# Fitting a nanobody to FK506-binding protein 1

The target is a eukaryotic FK506-binding protein 1, a member of the FKBP family of prolyl isomerases. Its site is an aromatic pocket, bordered on one side by a charged rim and on another by a proline-rich loop.

Target sequence: MGVTVENISAGDGKTFPQPGDSVTIHYVGTLLDGSKFDSSRDRGTPFVCRIGQGQVIRGWDEGVPQLSIGQKANLICTPDYAYGARGFPPVIPPNSTLKFEVELLKIN

Starting nanobody: AVQLQASGGGFVQPGGSLRLSCAASGFTSSSYYMNWFRQAPGKEREFVSEIFWLKGSTYYADSVKGRFTISRDNSKNTVYLQMNSLRAEDTATYYCAKRLTILRLSDEYDYWGQGTQVTVSS

Here is the predicted structure of the unmutated complex.
């Protein structure tokens, strides 16, 4: 509901981000048809943000805290947890469900 | 470090054309967004155009659709803004900007170029 977490490989199962934590993440973002719109792996540099504070899309703010350090997972974000009815032209159409393959590398 | 170098501004009569260039150095990734913004004196900075580098997808503000074209040259890591049918209201300082990700909800861009002045006067 909103964001679904599909595990790919386990993390430590112990260390989870708290609201306000800085997280370091590699990710690949695709539309459901597989079209890539964003990738930290292509950039060669992990993405760093504060989680749980509205700095990123809601699907990340609610999905990433469910991951432990080292975990790889798919985050499936409904439009209202992503870019909604507006999308993000030119790459995210209106009402798009997004898939993020994420790897939580580091907390703080 | 990534540096953005915007150039190509100048004086032009209404109806004329200019091509702006924005060269990036020190960057090789293709998964990012390049933008043009402009700011006239006493006005807020306004979005002009965007290109998603990987796929070449483009987007334009309504005020410039059909007159301006954003494009890229992968071999030179350069984005261009071809401005045709220029009008007095296009007079502004034009800035290029680079955005690595759309995940951040703020309008902050990761890198900004120096501005280049475009003046359209009769």
């Amino acid at each position: 509901m909103g964001v679904t977490v599909e595990n790919i490989s386990a993390g430590d199962g112990k260390t989870f981000p708290q609201p306000g934590d800085s997280v370091t993440i590699h990710y690949v973002g695709t539309l459901l048809d597989g079209s890539k719109f964003d990738s930290s792996r292509d950039r060669g540099t992990p993405f760093v943000c504060r989680i749980g504070q509205g700095q990123v899309i809601r699907g990340w703010d609610e999905g990433v805290p469910q991951l432990s350090i080292g975990q790889k997972a798919n985050l499936i974000c409904t439009p209202d947890y992503a870019y909604g009815a507006r999308g993000f032209p030119p790459v995210i159409p209106p009402n798009s469900t997004l898939k993020f393959e994420v790897e939580l590398l580091k907390i703080n | 470090a990534v540096q953005l170098q915007a150039s190509g501004g100048g004086f032009v009569q209404p109806g004329g054309s200019l091509r702006l260039s924005c060269a990036a150095s020190g960057f090789t990734s293709s998964s990012y967004y390049m933008n043009w913004f402009r700011q006239a004196p006493g006005k807020e900075r306004e979005f002009v155009s965007e290109i998603f580098w990987l796929k070449g997808s483009t987007y334009y503000a309504d005020s410039v659709k059909g007159r301006f074209t954003i494009s890229r040259d992968n071999s030179k890591n350069t984005v261009y803004l071809q401005m045709n049918s220029l009008r007095a209201e296009d007079t502004a300082t034009y800035y290029c900007a680079k955005r690595l990700t759309i995940l951040r909800l703020s309008d902050e861009y990761d890198y900004w170029g120096q501005g280049t002045q475009v003046t359209v006067s009769s």

The nanobody reaches into the pocket with CDR3, while CDR1 lies along the target's Asp42 and Arg43, and CDR2 meets the target loop around Pro90. Numbering is sequential along each chain and follows no antibody scheme. None of these binders has been made or assayed; structures and binding effects alike are predictions.

Each candidate carries one swap in the binder and is compared with the parent sequence, the best design up to that point.

## 1. L103V

With L103V, predicted binding is essentially unchanged. Leu103 sits in the pocket among the target's Tyr27, Phe47, Ile57, Trp60 and Phe100. Valine gives up Phe47 and Ile57 but gains Val56 and a backbone hydrogen bond to Tyr83, apparently an even trade. The parent sequence keeps leucine.

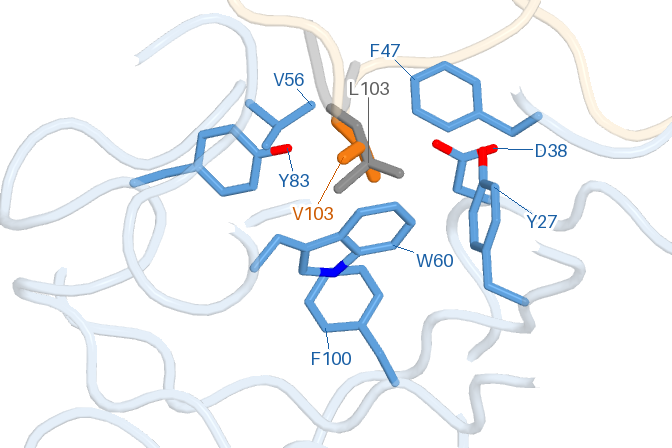
L103V, with the old side chain gray, the new one orange, and target residues including Tyr27, Val56 and Trp60 blue. Here and below, any dashes link polar atoms that lie close in one sampled model; a bond that most other predictions lack is treated as absent in the text.

## 2. L103F

L103F is expected to give a weaker binder. Leucine's pocket contacts give way to a pose too uncertain to interpret. An aromatic lining might seem to invite another ring, but phenylalanine may be too bulky and rigid for this space.

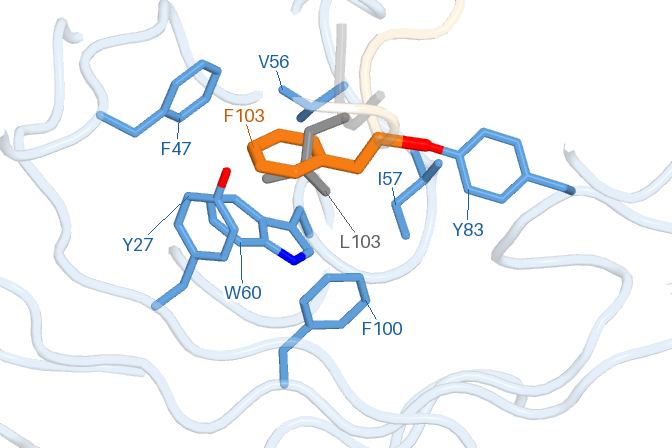
L103F with the target's Tyr27, Phe47, Trp60 and Phe100.

## 3. Y59F

Y59F leaves predicted binding about the same and is not retained. Either ring at this CDR2 position rests against the target's Pro89 and Pro90, suggesting that the hydroxyl adds little.

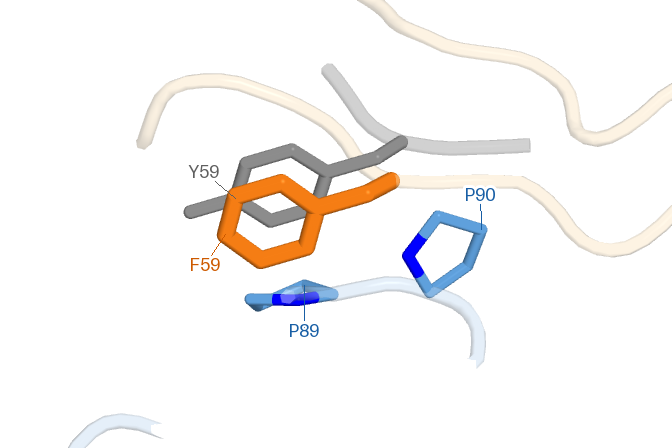
Y59F beside the target's Pro89 and Pro90.

## 4. R99I

Predicted binding is reduced by R99I. Arg99 in CDR3 lies against the target's Phe88, whereas the isoleucine candidate cannot be placed reliably. A long, flexible arginine can cover an aromatic face that a short, branched side chain may struggle to reach.

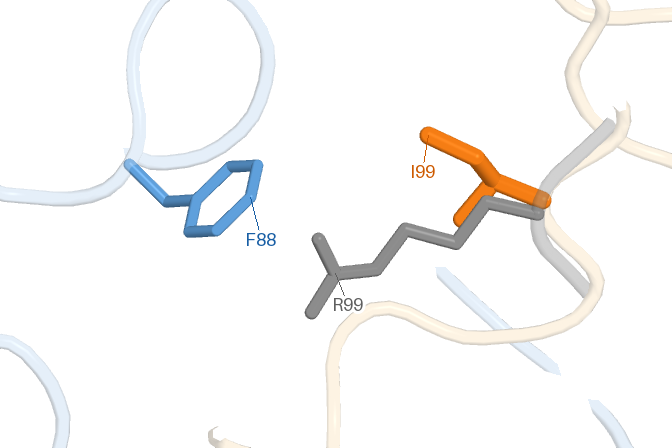
R99I near the target's Phe88.

## 5. K55R

Predicted binding is improved by K55R, and this candidate becomes the parent sequence. Lys55 in CDR2 only grazes the target's Ser35 and Lys36, while arginine hydrogen-bonds to the Lys36 backbone. Its guanidinium group offers more ways to meet a carbonyl, a plausible reason for the gain.

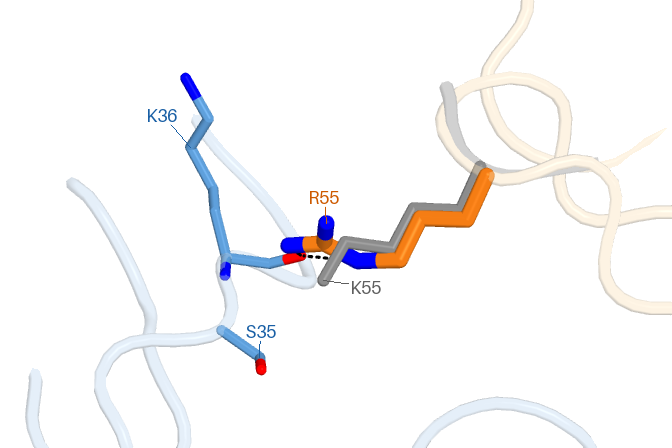
K55R beside the target's Ser35 and Lys36.

## 6. R104S

R104S is predicted to destabilize the complex. Arg104 in CDR3 leans on the target's Phe47 and hydrogen-bonds to the Val48 backbone. Serine, probably too short for either job, merely brushes Gln55. The binder's Leu54 also loses contact with the target's Lys36.

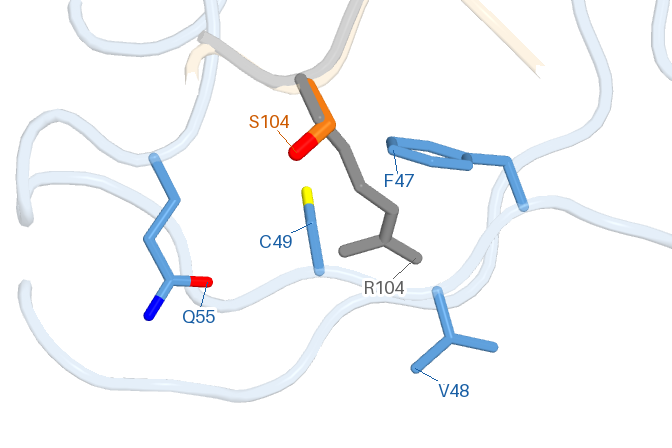
R104S with the target's Phe47, Val48 and Gln55.

## 7. S29G

S29G is expected to make a stronger binder and is carried forward. In the parent sequence, Ser29 of CDR1 has no persistent target contact, and glycine only skims Asp42. However, the neighbouring binder residue Thr28 gains a hydrogen bond to the target's Arg43 backbone, so glycine's flexibility may help the loop settle against the rim.

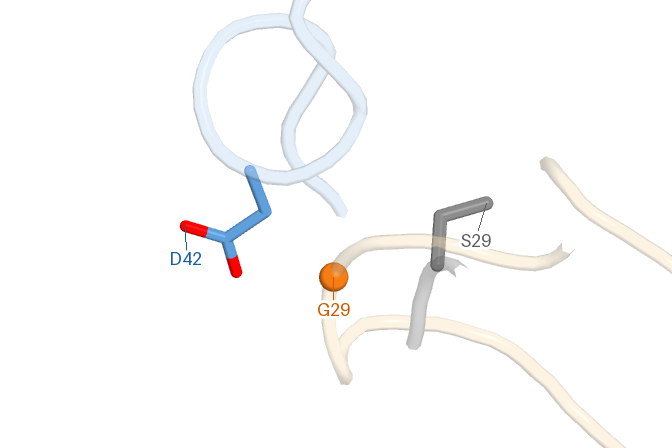
S29G near the target's Asp42, with the old binder superimposed on the new pose.

## 8. T101I

With T101I, predicted binding is much weaker. Thr101 in CDR3 hydrogen-bonds to the target's Tyr27 and Asp38 and touches Phe47. Isoleucine yields no dependable pose; lacking a hydroxyl, it probably leaves those polar partners unsatisfied.

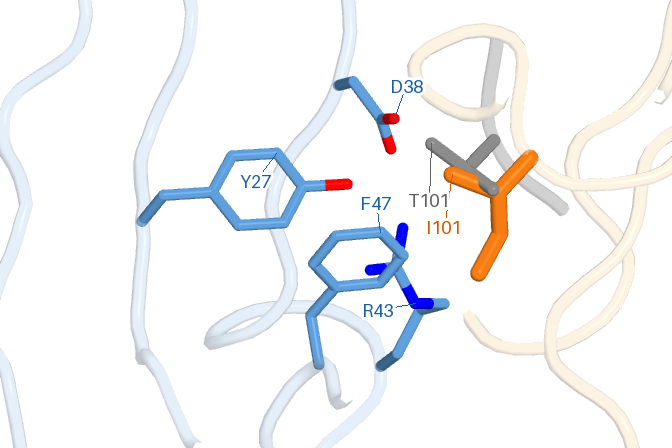
T101I with the target's Tyr27, Asp38 and Phe47.

## 9. L103H

L103H sharply reduces predicted binding. Leucine nestles among the target's hydrophobic pocket residues, while histidine's placement is unresolved. Burying a polar imidazole there is likely to be costly, on top of any difficulty in fitting a ring.

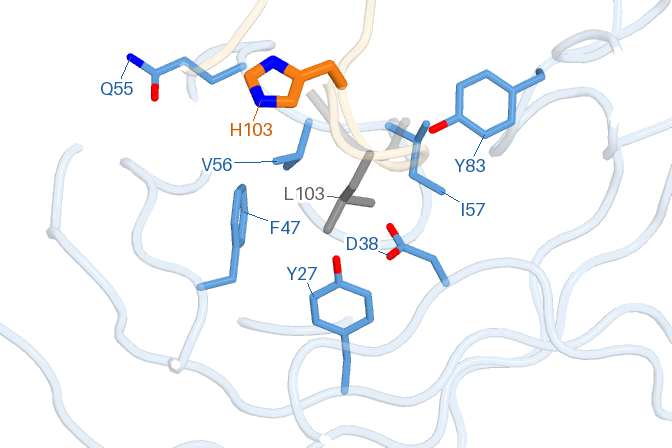
L103H with the target's Tyr27, Phe47, Ile57 and Tyr83.

## 10. T101K

T101K is predicted to destabilize the complex severely. No trustworthy arrangement replaces threonine's hydrogen bonds to the target's Tyr27 and Asp38. Lysine could in principle pair with the aspartate, but it is presumably too long for a spot that suits a small hydroxyl side chain.

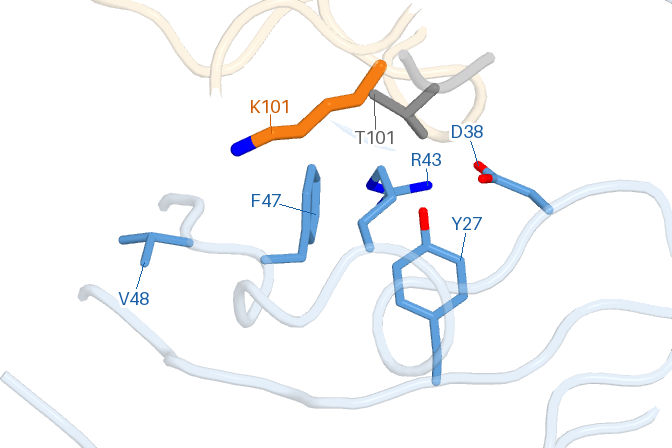
T101K with the target's Tyr27, Asp38 and Arg43.

## 11. E50V

E50V is predicted to stabilize the complex and joins K55R and S29G in the parent sequence. Glu50 in CDR2 makes only glancing contact with the target's Pro89 and Pro90. Valine sits against Pro90, which the binder's Tyr33 now reaches too. Proline rings offer a carboxylate no partner, so a compact nonpolar group seems the better match.

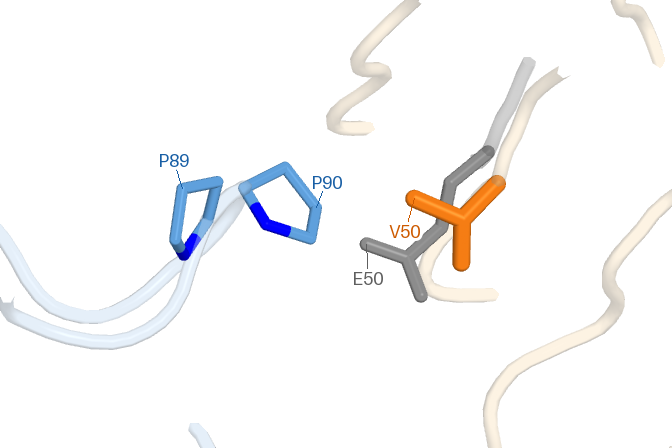
E50V beside the target's Pro89 and Pro90.

## 12. T101S

Predicted binding is about level after T101S, so threonine stays. Serine preserves the hydrogen bonds to the target's Tyr27 and Asp38 and the contact with Phe47. Elsewhere, the binder's Phe52 and Ile102 pick up contacts with the target's Lys36 and Asp38, respectively. Set beside isoleucine and lysine, this points to the hydroxyl as the feature that matters.

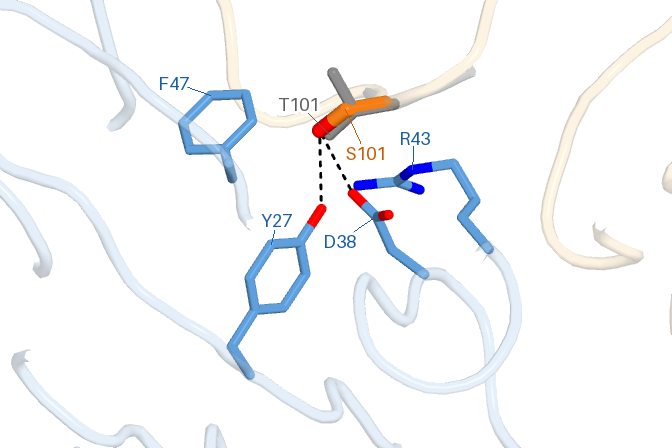
T101S with the target's Tyr27, Asp38 and Phe47.

## 13. T28S

T28S makes no appreciable difference to predicted binding and is not adopted. In the current parent sequence, Thr28 only brushes the target's Arg43, and serine does likewise, so the methyl group appears dispensable.

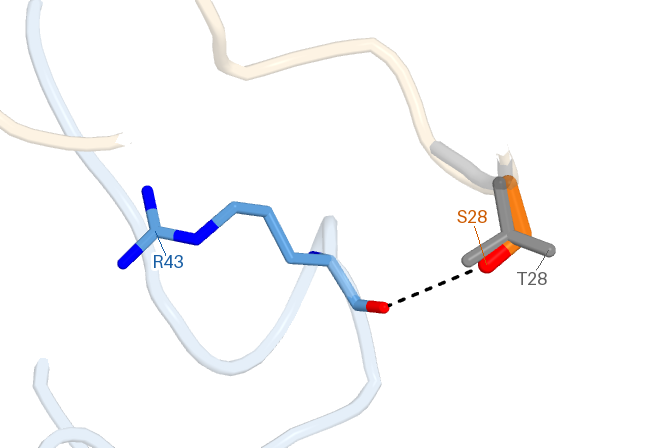
T28S near the target's Arg43.

## 14. L103M

The L103M candidate is expected to bind about as well as the parent sequence, which keeps leucine. Methionine, flexible and nonpolar, meets the same pocket residues, although a backbone hydrogen bond with the target's Ile57 disappears. Possibly in compensation, the binder's Ile102 gains contact with the target's Asp38, and its Arg55 recovers the Lys36 backbone bond, which has lapsed in the parent sequence.

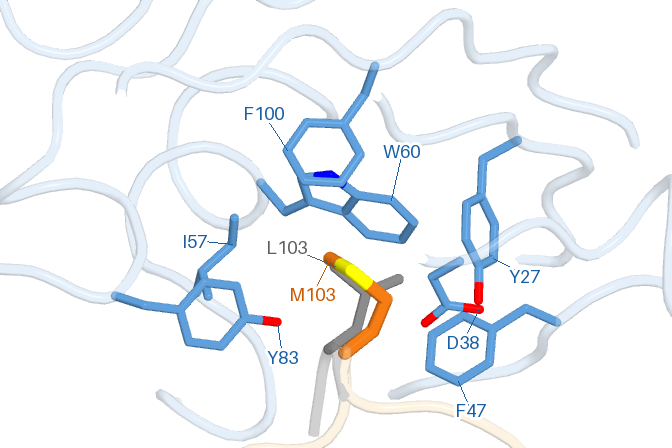
L103M with the target's Phe47, Ile57, Trp60 and Phe100.

## 15. G29N

Predicted binding is weaker with G29N. Asparagine contacts the target's Asp42 and Arg43 more fully than glycine does, and the binder's Arg55 again bonds to the Lys36 backbone. Yet the binder's Ser31 loses its packing against the target's Ser39 and its backbone hydrogen bond to Arg43. The seating of the whole loop may count for more than contacts at position 29.

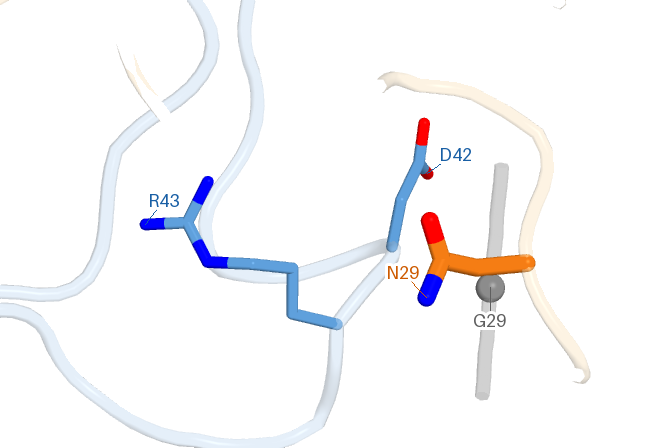
G29N beside the target's Asp42 and Arg43.

## 16. T28Y

T28Y leaves predicted binding effectively unchanged, and threonine remains. Despite its size, tyrosine has the same marginal contact with the target's Arg43, as would fit a position at the edge of the interface.

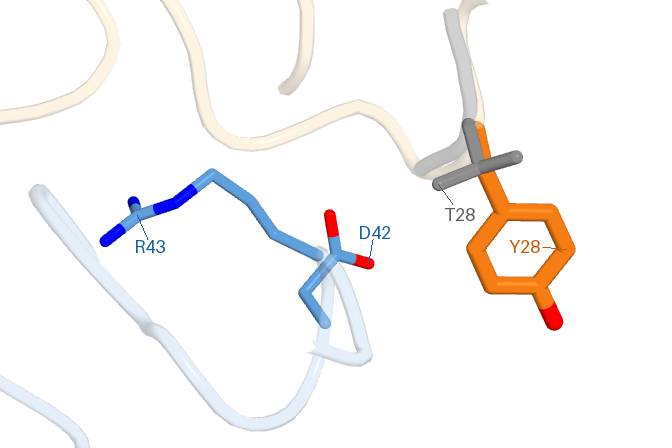
T28Y near the target's Asp42 and Arg43.

## 17. F52I

The F52I candidate is expected to be a far weaker binder. Phe52 in CDR2 spans the target's Phe37 and Val91, whereas isoleucine reaches only Val91. The binder's Tyr33 and Ser57 also lose Pro90, and its Tyr59 loses Pro89, though its Leu54 gains Asp42. The ring seems to brace this whole face against the target's proline-rich loop.

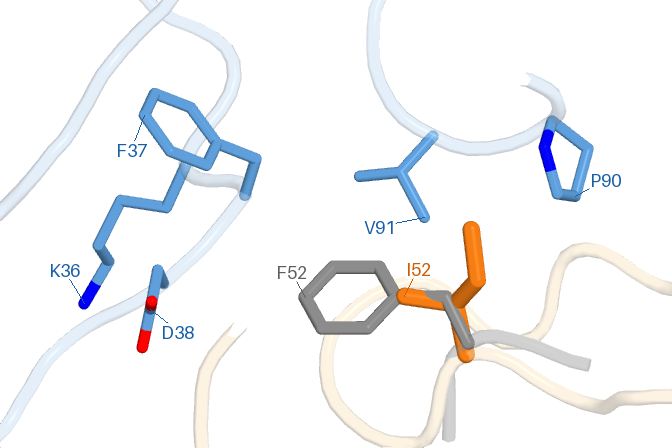
F52I with the target's Phe37, Pro90 and Val91.

## 18. S30D

S30D reduces predicted binding. Ser30 in CDR1 hydrogen-bonds to the target's Asp42 through both backbone and side chain. Aspartate instead puts a negative charge beside that carboxylate, and the binder's Ser31 loses its packing there. Repulsion is the likely cause.

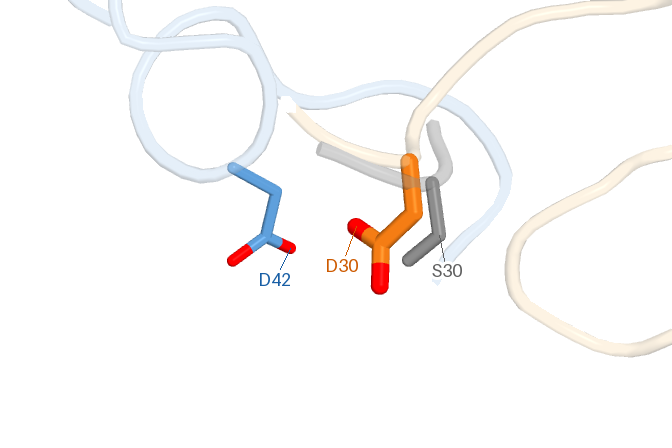
S30D beside the target's Asp42.

## 19. Y33V

Predicted binding is greatly reduced by Y33V. Tyr33 in CDR1 hydrogen-bonds to the target's Phe37 backbone while lying against Pro90 and Val91. The valine candidate has no reliable pose, but so short a side chain, with no hydroxyl, could hardly do both.

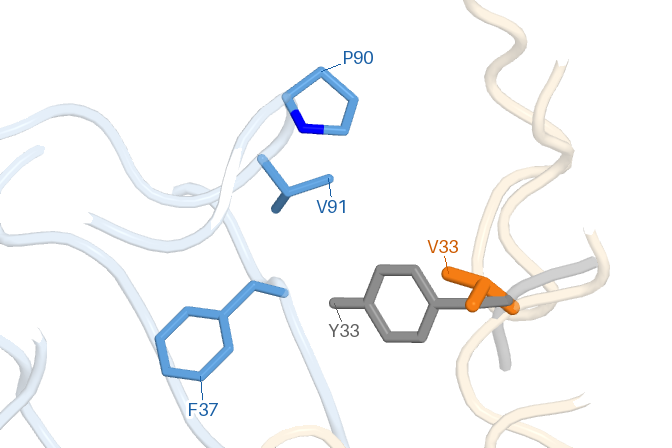
Y33V with the target's Phe37, Pro90 and Val91.

## The resulting design

The best design combines S29G+E50V+K55R. Its predicted binding is much stronger than that of the starting nanobody, although the interface is modelled with only moderate confidence. In this model Arg55 rests against the target's Ser35, so its intermittent bond to Lys36 is at most a tentative explanation for that swap's benefit.

Final sequence: AVQLQASGGGFVQPGGSLRLSCAASGFTGSSYYMNWFRQAPGKEREFVSVIFWLRGSTYYADSVKGRFTISRDNSKNTVYLQMNSLRAEDTATYYCAKRLTILRLSDEYDYWGQGTQVTVSS

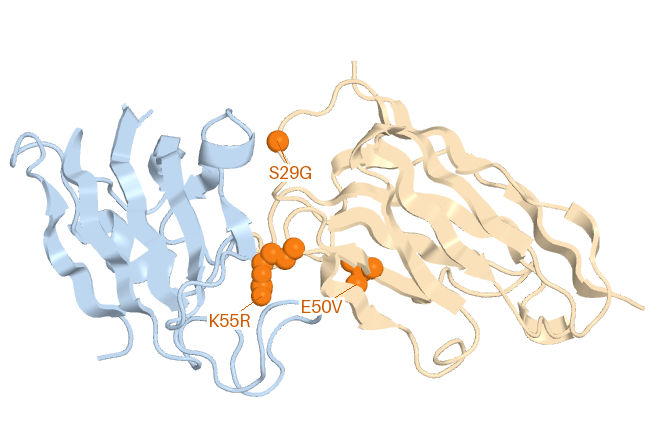
The final complex, with the target pale blue, the binder pale orange and the swaps S29G+E50V+K55R marked by orange spheres.

## What this target wants from a binder

In the pocket, the predictions favor a nonpolar, non-aromatic side chain at binder position 103, where leucine, valine and methionine are comparable, and a small hydroxyl residue at 101 for the target's Tyr27 and Asp38. Arginines at 99 and 104 cover the target's Phe88 and Phe47. The binder's Ile102 and Leu105 add hydrophobic contacts and backbone hydrogen bonds, though no swap tests them.

Around the proline-rich loop, the predictions favor aromatic rings at binder positions 33 and 52, accept tyrosine or phenylalanine at 59, and prefer valine to glutamate at 50. Along the rim they favor glycine at 29, serine at 30 and arginine at 55, while 28 is tolerant.

The choices to avoid, on these predictions, are a ring at 103, especially a polar one; a larger side chain without the hydroxyl at 101; branched aliphatic replacements at 33, 52 or 99; a short side chain at 104; and a negative charge next to the target's Asp42.